The target is purine nucleoside phosphorylase from Orientia, an enzyme of purine salvage. The site is a patch of helices and neighbouring loops that mixes hydrophobic side chains with acids and amides, and the binder is a nanobody. All structures and binding outcomes here come from computational prediction, and none has been measured.

Target sequence: MQNLIPDNISYKFFDKSFIQSSGVYSLSHQDNKTINSKQVANNRQLVINYFSAKGLMILNQKHGNSVYYAKEINCMHEPIADGVVTNLSQLILGIQTADCVPVLLFDRDGTTIGAAHCGWRGTKANILKNVIYLMRNLNNMVNIKAIVGPAIQQASYEVDQNLYSAFIQENSDYQSFFKPLDFDGKFLFDLVGLVQAKLLEENVEIVKVYQDNTYLLPKLYPSYRRDRHINYHILSTIVINNA

Starting nanobody: QVQLVETGGGLVQPGGSLRLSCTASGFISKLSIMNWVRQAPGKGLEWLSGIFGATKTKYYADSVKGRFTISRDNAKNTLYLQMNSLQPDDTAVYFCAKQVIGSSFLPGNIGGMDYWGQGTQVTVSS

Folding the sequences together gives this model.
Amino acid sequence: MQNLIPDNISYKFFDKSFIQSSGVYSLSHQDNKTINSKQVANNRQLVINYFSAKGLMILNQKHGNSVYYAKEINCMHEPIADGVVTNLSQLILGIQTADCVPVLLFDRDGTTIGAAHCGWRGTKANILKNVIYLMRNLNNMVNIKAIVGPAIQQASYEVDQNLYSAFIQENSDYQSFFKPLDFDGKFLFDLVGLVQAKLLEENVEIVKVYQDNTYLLPKLYPSYRRDRHINYHILSTIVINNA
Amino acid sequence: QVQLVETGGGLVQPGGSLRLSCTASGFISKLSIMNWVRQAPGKGLEWLSGIFGATKTKYYADSVKGRFTISRDNAKNTLYLQMNSLQPDDTAVYFCAKQVIGSSFLPGNIGGMDYWGQGTQVTVSS
């Protein structure tokens, strides 16, 4: 499998094990309202140092389908977006999740990278298509690959009739991602499966899918569904290294 | 509820060709992969090819690439496998199988296939 991911691409899903070993508690002001700006800055620097990179792009995520094109190593703000793309080397793209699906994207040659926050709303609103479209406009490439990170899995993702109906009314093919429960109006939702289908619809090669269920692994992952009052997120990162 | 029925198997000489068909009854989501899998005498299941319904993107195992062609006719709800340049080691029971895209999806993951046909015998012999 040594040619599936270019040598000049590095990625990592930073979880509780990194936080505990490094003393990093939060990578965003949004994670914990009592954490100060120095702590966030120090925590982000640890991520930058991990990759020996020059910068880290963090978004103000809103569960939408907006994509930010990162053209500068040092961004003065956190753009409102749920996806991000760059062709700059040594700029780490970061996506924060707790149960939602993080997707990391790169071209075959490692010249353009992307990352997407895929909650059910953003996935339905085609966040992945928007990220992939921008990547293809920048590099005129047809060979995009994806890594799908740790997320809530179907066995733990109970949803109600309203969410199910919203999907089915749009496209009856979506029913394959729902398993009815014995309880009236309840379903187990395969959001990770839907994300994979959305990638396949854009002709993206999926090279790895993490099987970790964030709901079932509290020592390793935050989970909004499990804990409700979380103060940190998984940071899913990808960067183009200097080769 | 999905039922899959394979047809088109039989006896063929080495170098010959066959076209297998798999007719589906019931709902098949376009957001799924339909597959051909075979089991040679005394061996395990071998994935051969898959096709994603929404885009018609095709996947092939290295062992059959260039010789076998998968296709799908949505109007007839039928999956096809065109097999050319057949050799004796292609002798097997050939199954069609539906794969649901899920958290453990990878192309050719036999464990992710939820509906199977009964199979059709292909024998390649002089």

Numbering runs sequentially along each chain, not by an antibody scheme. At the start, the nanobody's CDR1 lies against target D173, Y174 and F177, CDR2 covers target L200, E201 and N203, and CDR3 reaches target Q153, Q196 and Q211. Each round mutates the best nanobody so far, called the reference.

Round 1: S104T, in CDR3, has essentially no effect on predicted binding. Serine only grazes target Q211, while threonine, with its extra methyl group, rests against it. The closer contact brings no clear benefit, so S104 stays.

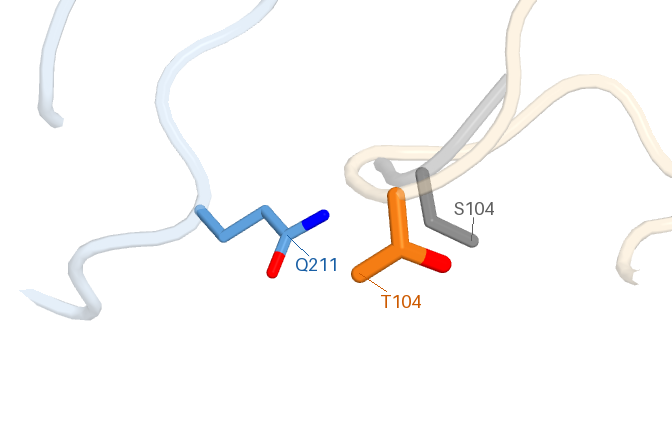
S104T beside target Q211, with the old side chain in gray, the new one in orange and the target in blue. Only one of the repeated predictions is pictured each time, with dashes for its possible hydrogen bonds; the discussion ignores those that don't recur across predictions.

Round 2: according to the model, L31I in CDR1 sharply decreases binding. Leucine nestles among target D173, Y174, F177 and E201, and with isoleucine the nanobody cannot be placed reliably. The two are similarly hydrophobic, so branching closer to the backbone probably spoils the fit. L31 is kept.

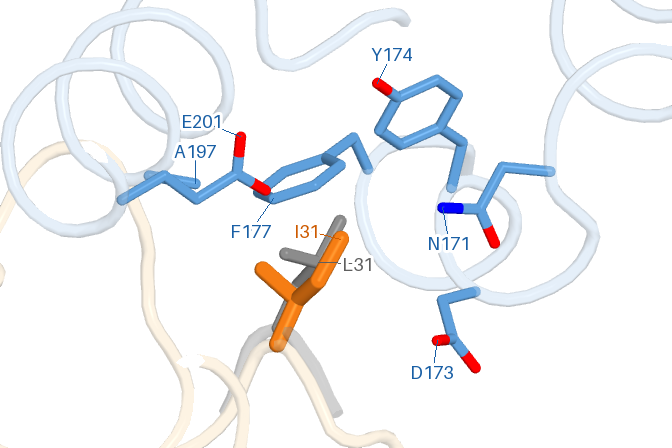
L31I among target D173, Y174, F177 and E201.

Round 3: swapped into the reference, S29N, T55G and S103N severely impair predicted binding. These span all three CDRs: binder S29 hydrogen-bonds to the backbone of target D173, binder T55 touches target E201, and binder S103 bonds to target Q153 and Q211. The variant has no dependable pose, and no single mutation can be blamed. All are dropped.

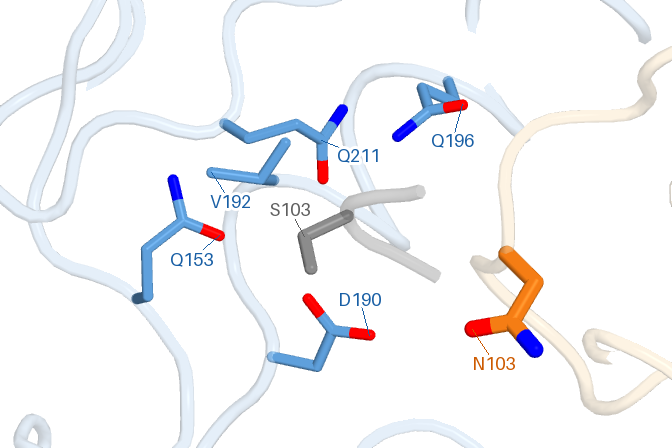
S103N laid onto the earlier design's pose, near target Q153, Q196 and Q211.

Round 4: L31R comes out far worse than the reference in the prediction. The model cannot settle on a binding mode, plausibly because a long, charged arginine is a poor substitute for leucine against the rings of target Y174 and F177, even with acids nearby. Leucine stays.

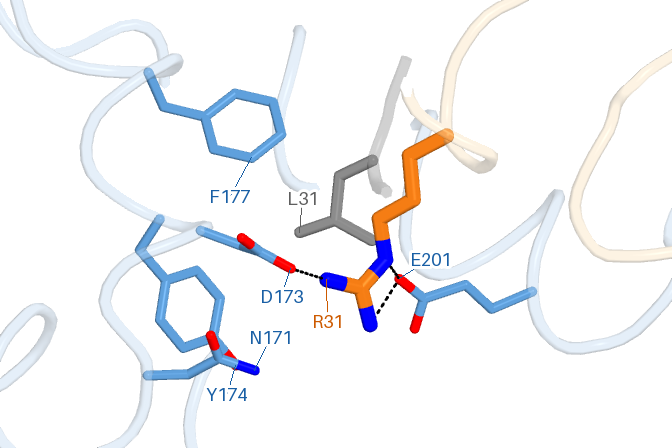
L31R with target D173, Y174, F177 and E201.

Round 5: once S29N, G102Q and F105Q are introduced, the modelled interaction weakens greatly. In the reference CDR3, the G102 backbone bonds to target Q196, and the F105 ring leans on target L200. Glutamines could crowd the first spot and lose hydrophobic contact at the second, but the placement is too uncertain to tell. S29N, shared with round 3, is also suspect, and the set is discarded.

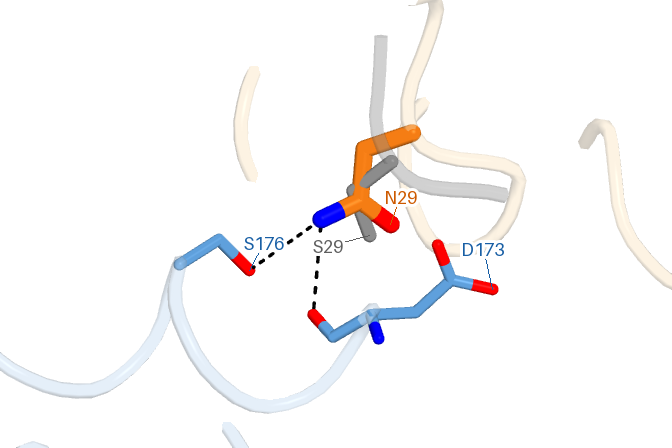
S29N near target D173 and S176.

Round 6: with F52W, V100Q and I101V, the binder is predicted to fall far short of the reference. F52 in CDR2 normally covers target L200 and E201, and I101 in CDR3 meets target G193 and Q196, while binder V100 has no stable partner. Resizing two packing residues may disturb the fit, though there is no trustworthy pose to check. None is kept.

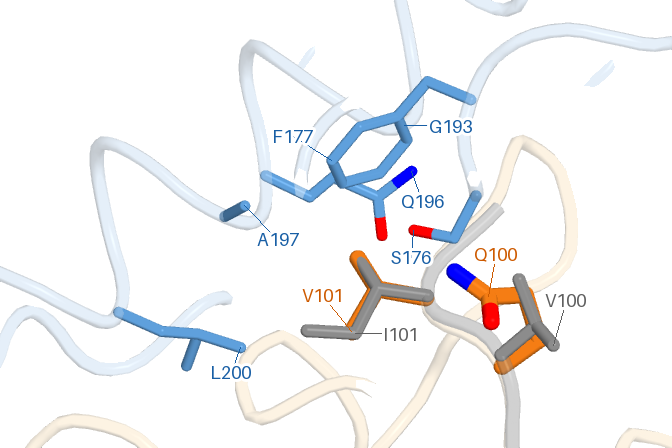
I101V and V100Q near target F177, G193, Q196 and L200.

Round 7: T55V, T57N and Y59D, all in CDR2, weaken predicted binding. They remove the hydroxyl at binder position 55, replace the threonine that bonds to target N203, and put a charge where tyrosine skims target L200. Any of these could matter, and the new contacts cannot be assigned. The reference stands.

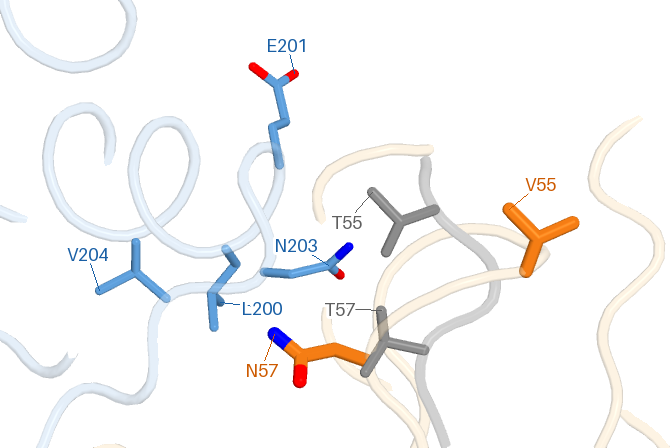
T57N and T55V beside target L200, E201 and N203.

Round 8: the model finds that F27P, I101L and F105L leave binding about the same. In CDR1, proline gives up phenylalanine's contacts with target D173 and Q175. In CDR3, residue 101 moves to target F177, and binder L105 keeps target L200 while adding packing and a backbone hydrogen bond with target Q196. Binder G102 also gains a backbone bond to target D190, and binder L106 meets target I206. Gains and losses may cancel, and the mutations are not carried forward.

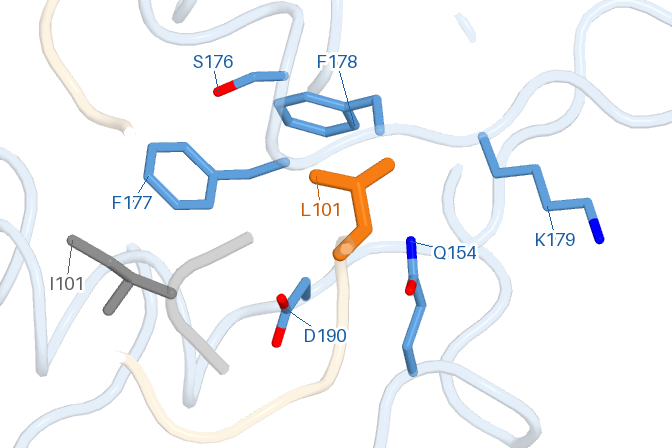
I101L, with the old binder laid onto the new pose, near target S176, F177 and F178.

Round 9: placed in the reference, F27I impairs modelled binding and leaves the pose uncertain. Isoleucine may not reproduce the ring's contact with target D173 and Q175. Since proline is tolerated in round 8 alongside other mutations, the ring seems useful without being indispensable. F27 remains.

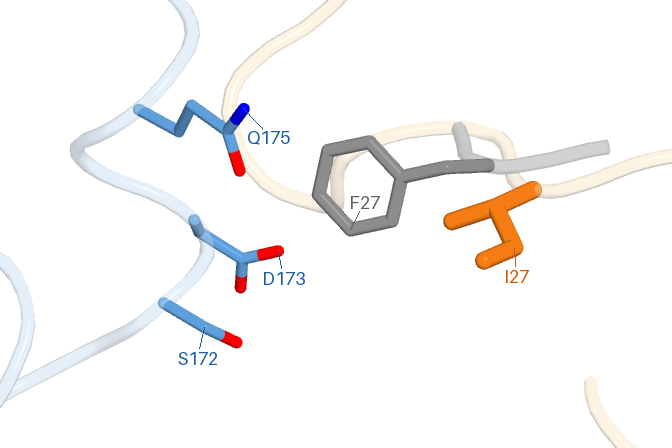
F27I next to target S172, D173 and Q175.

Round 10: S29P, F52Y and I101L compute as far worse than the reference, with no convincing docked arrangement. Proline cannot donate serine's hydrogen bond to target D173, and tyrosine adds a hydroxyl to the ring lying on target L200. I101L also appears in the neutral round 8, which casts suspicion on the other two without proving it. All are rejected.

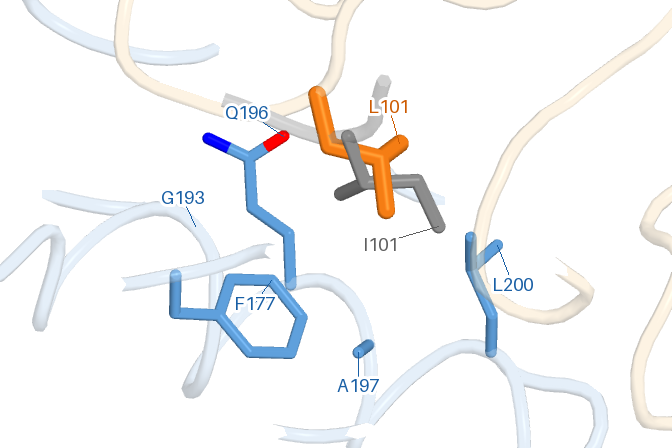
I101L among target F177, G193, Q196 and A197.

Round 11: once T55S, T57I and L106K go in, the predicted interaction strengthens. Binder S55 still touches target E201 and now hydrogen-bonds to the backbone of target L200. Binder I57 trades a hydrogen bond for packing against target L200 and N203, while binder F105 loses its contact with that leucine. K106 in CDR3 finds no steady partner, so the CDR2 pair is the likelier explanation, though this round cannot separate them. All three enter the reference.

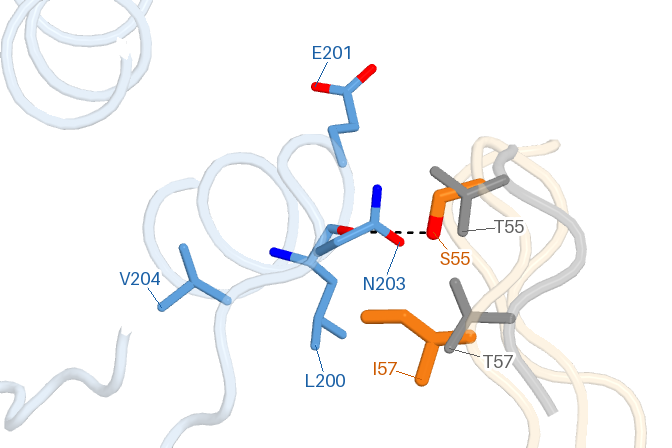
T57I and T55S against target L200, E201 and N203.

Round 12: with S55V, the binder is expected to underperform the new reference. Valine keeps the contact with target E201 but has no hydroxyl to offer the backbone of target L200. That supports a role for the hydrogen bond, which the starting threonine also lacks, perhaps because its methyl restricts its orientation. S55 stays.

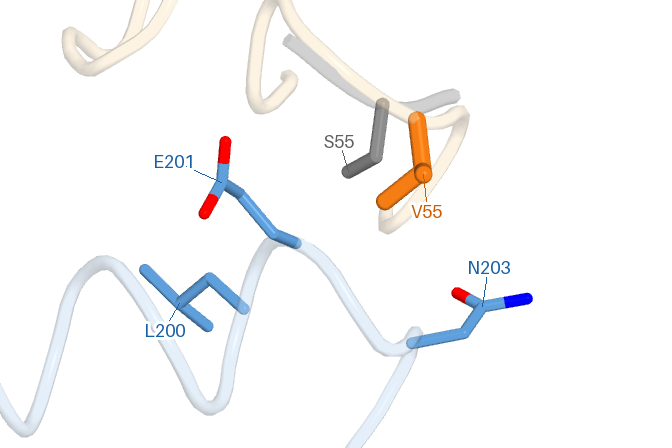
S55V beside target L200, E201 and N203.

Round 13: K30G, K56G and I57L greatly weaken predicted binding. In the reference, K30 in CDR1 touches target D173 and bonds to it through its backbone, while K56 in CDR2 just brushes target N203. Glycines may loosen both loops, and leucine may fit target L200 less well than isoleucine. With no reliable pose the cause stays open, and the set is dropped.

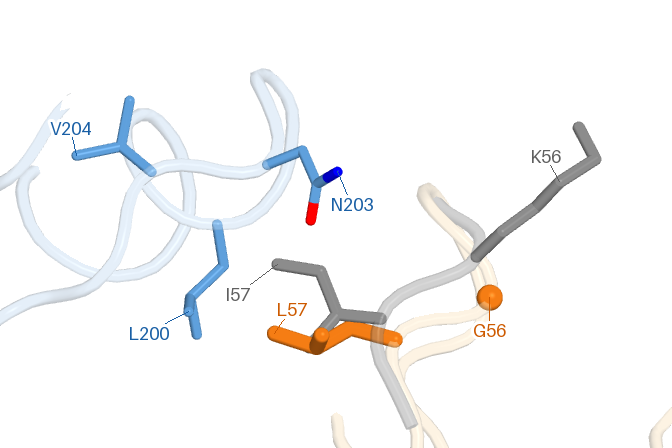
I57L and K56G near target L200, N203 and V204.

Round 14: according to the model, G102S increases binding. This CDR3 residue keeps its backbone bond to target Q196, and over in CDR2, K56 gains a backbone bond to target N203. The local contacts don't explain the gain, although serine may steady the loop by being less flexible than glycine. S102 joins the reference.

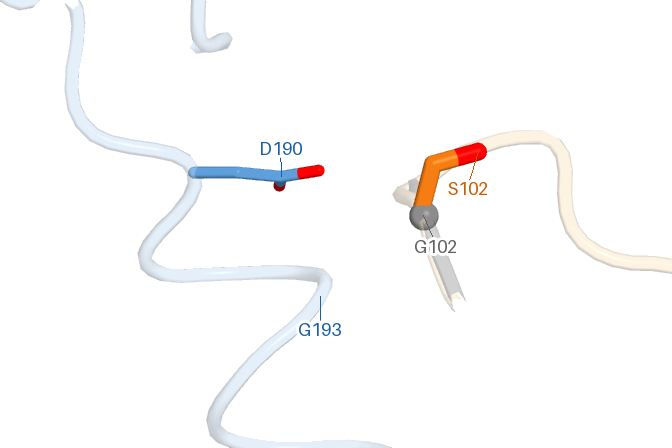
G102S near target D190 and G193.

Round 15: swapped into the reference, S103A boosts predicted binding. Alanine loses the hydrogen bond to target Q153 but keeps the packing against target V192. Its backbone now bonds to target D190 and Q196 as well as Q211, and binder I101 gains contact with target F177. Removing the hydroxyl apparently lets CDR3 seat its backbone better, and A103 is carried forward.

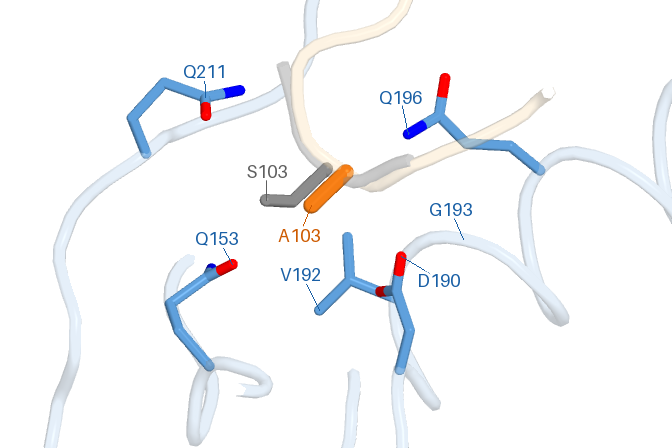
S103A with target Q153, D190, V192, Q196 and Q211.

Round 16: K30G, L31Y and A103G are predicted to be far worse than the reference. Yet binder Y31 keeps leucine's partners and adds target A197, binder G30 makes a backbone bond to target D173, and binder G103 retains its backbone bonds, losing only the packing against target V192. These contacts hardly explain so large a drop. Extra flexibility or a crowded tyrosine might contribute, and none of the mutations is kept.

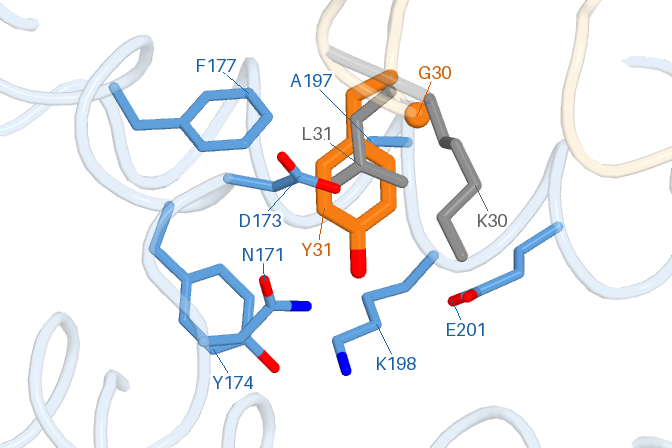
L31Y and K30G near target D173, Y174, F177, A197 and E201.

The best design is the one from round 15, carrying T55S, T57I, G102S, S103A and L106K. Its predicted binding is far better than the starting nanobody's, with moderate confidence in the modelled interface.

Final nanobody: QVQLVETGGGLVQPGGSLRLSCTASGFISKLSIMNWVRQAPGKGLEWLSGIFGASKIKYYADSVKGRFTISRDNAKNTLYLQMNSLQPDDTAVYFCAKQVISASFKPGNIGGMDYWGQGTQVTVSS

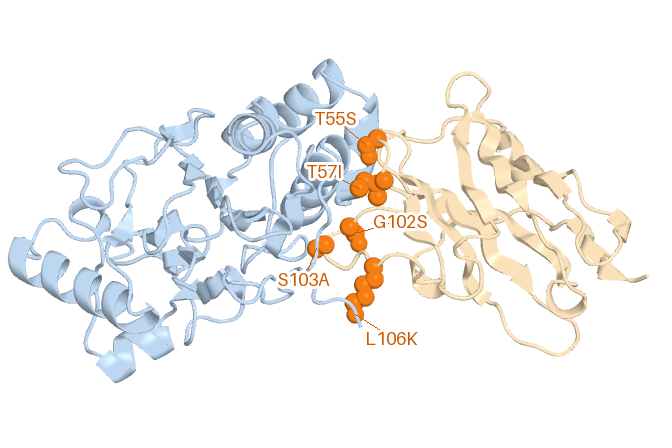
The whole final complex, with the target in pale blue, the binder in pale orange and the side chains that differ from the start as orange spheres.

For this target, the predictions favor a binder that uses all three CDRs. In CDR1, they favor leucine at 31 against target Y174 and F177, with binder F27 and S29 resting on target D173. In CDR2, the best arrangement keeps phenylalanine at 52, uses serine at 55 to bond to the backbone of target L200, and lays a hydrophobic isoleucine at 57 against that same residue. In CDR3, it pairs hydrophobic packing at 101 with small residues, serine at 102 and alanine at 103, whose backbones between them engage target D190, Q196 and Q211.

The clearest things to avoid in the binder are isoleucine or arginine at 31, isoleucine at 27 and valine at 55. New glycines, replacements for S29, larger rings at 52 and amide side chains at 102 or 103 also fare poorly in the predictions, but they appear only in combinations, so their individual costs are unknown.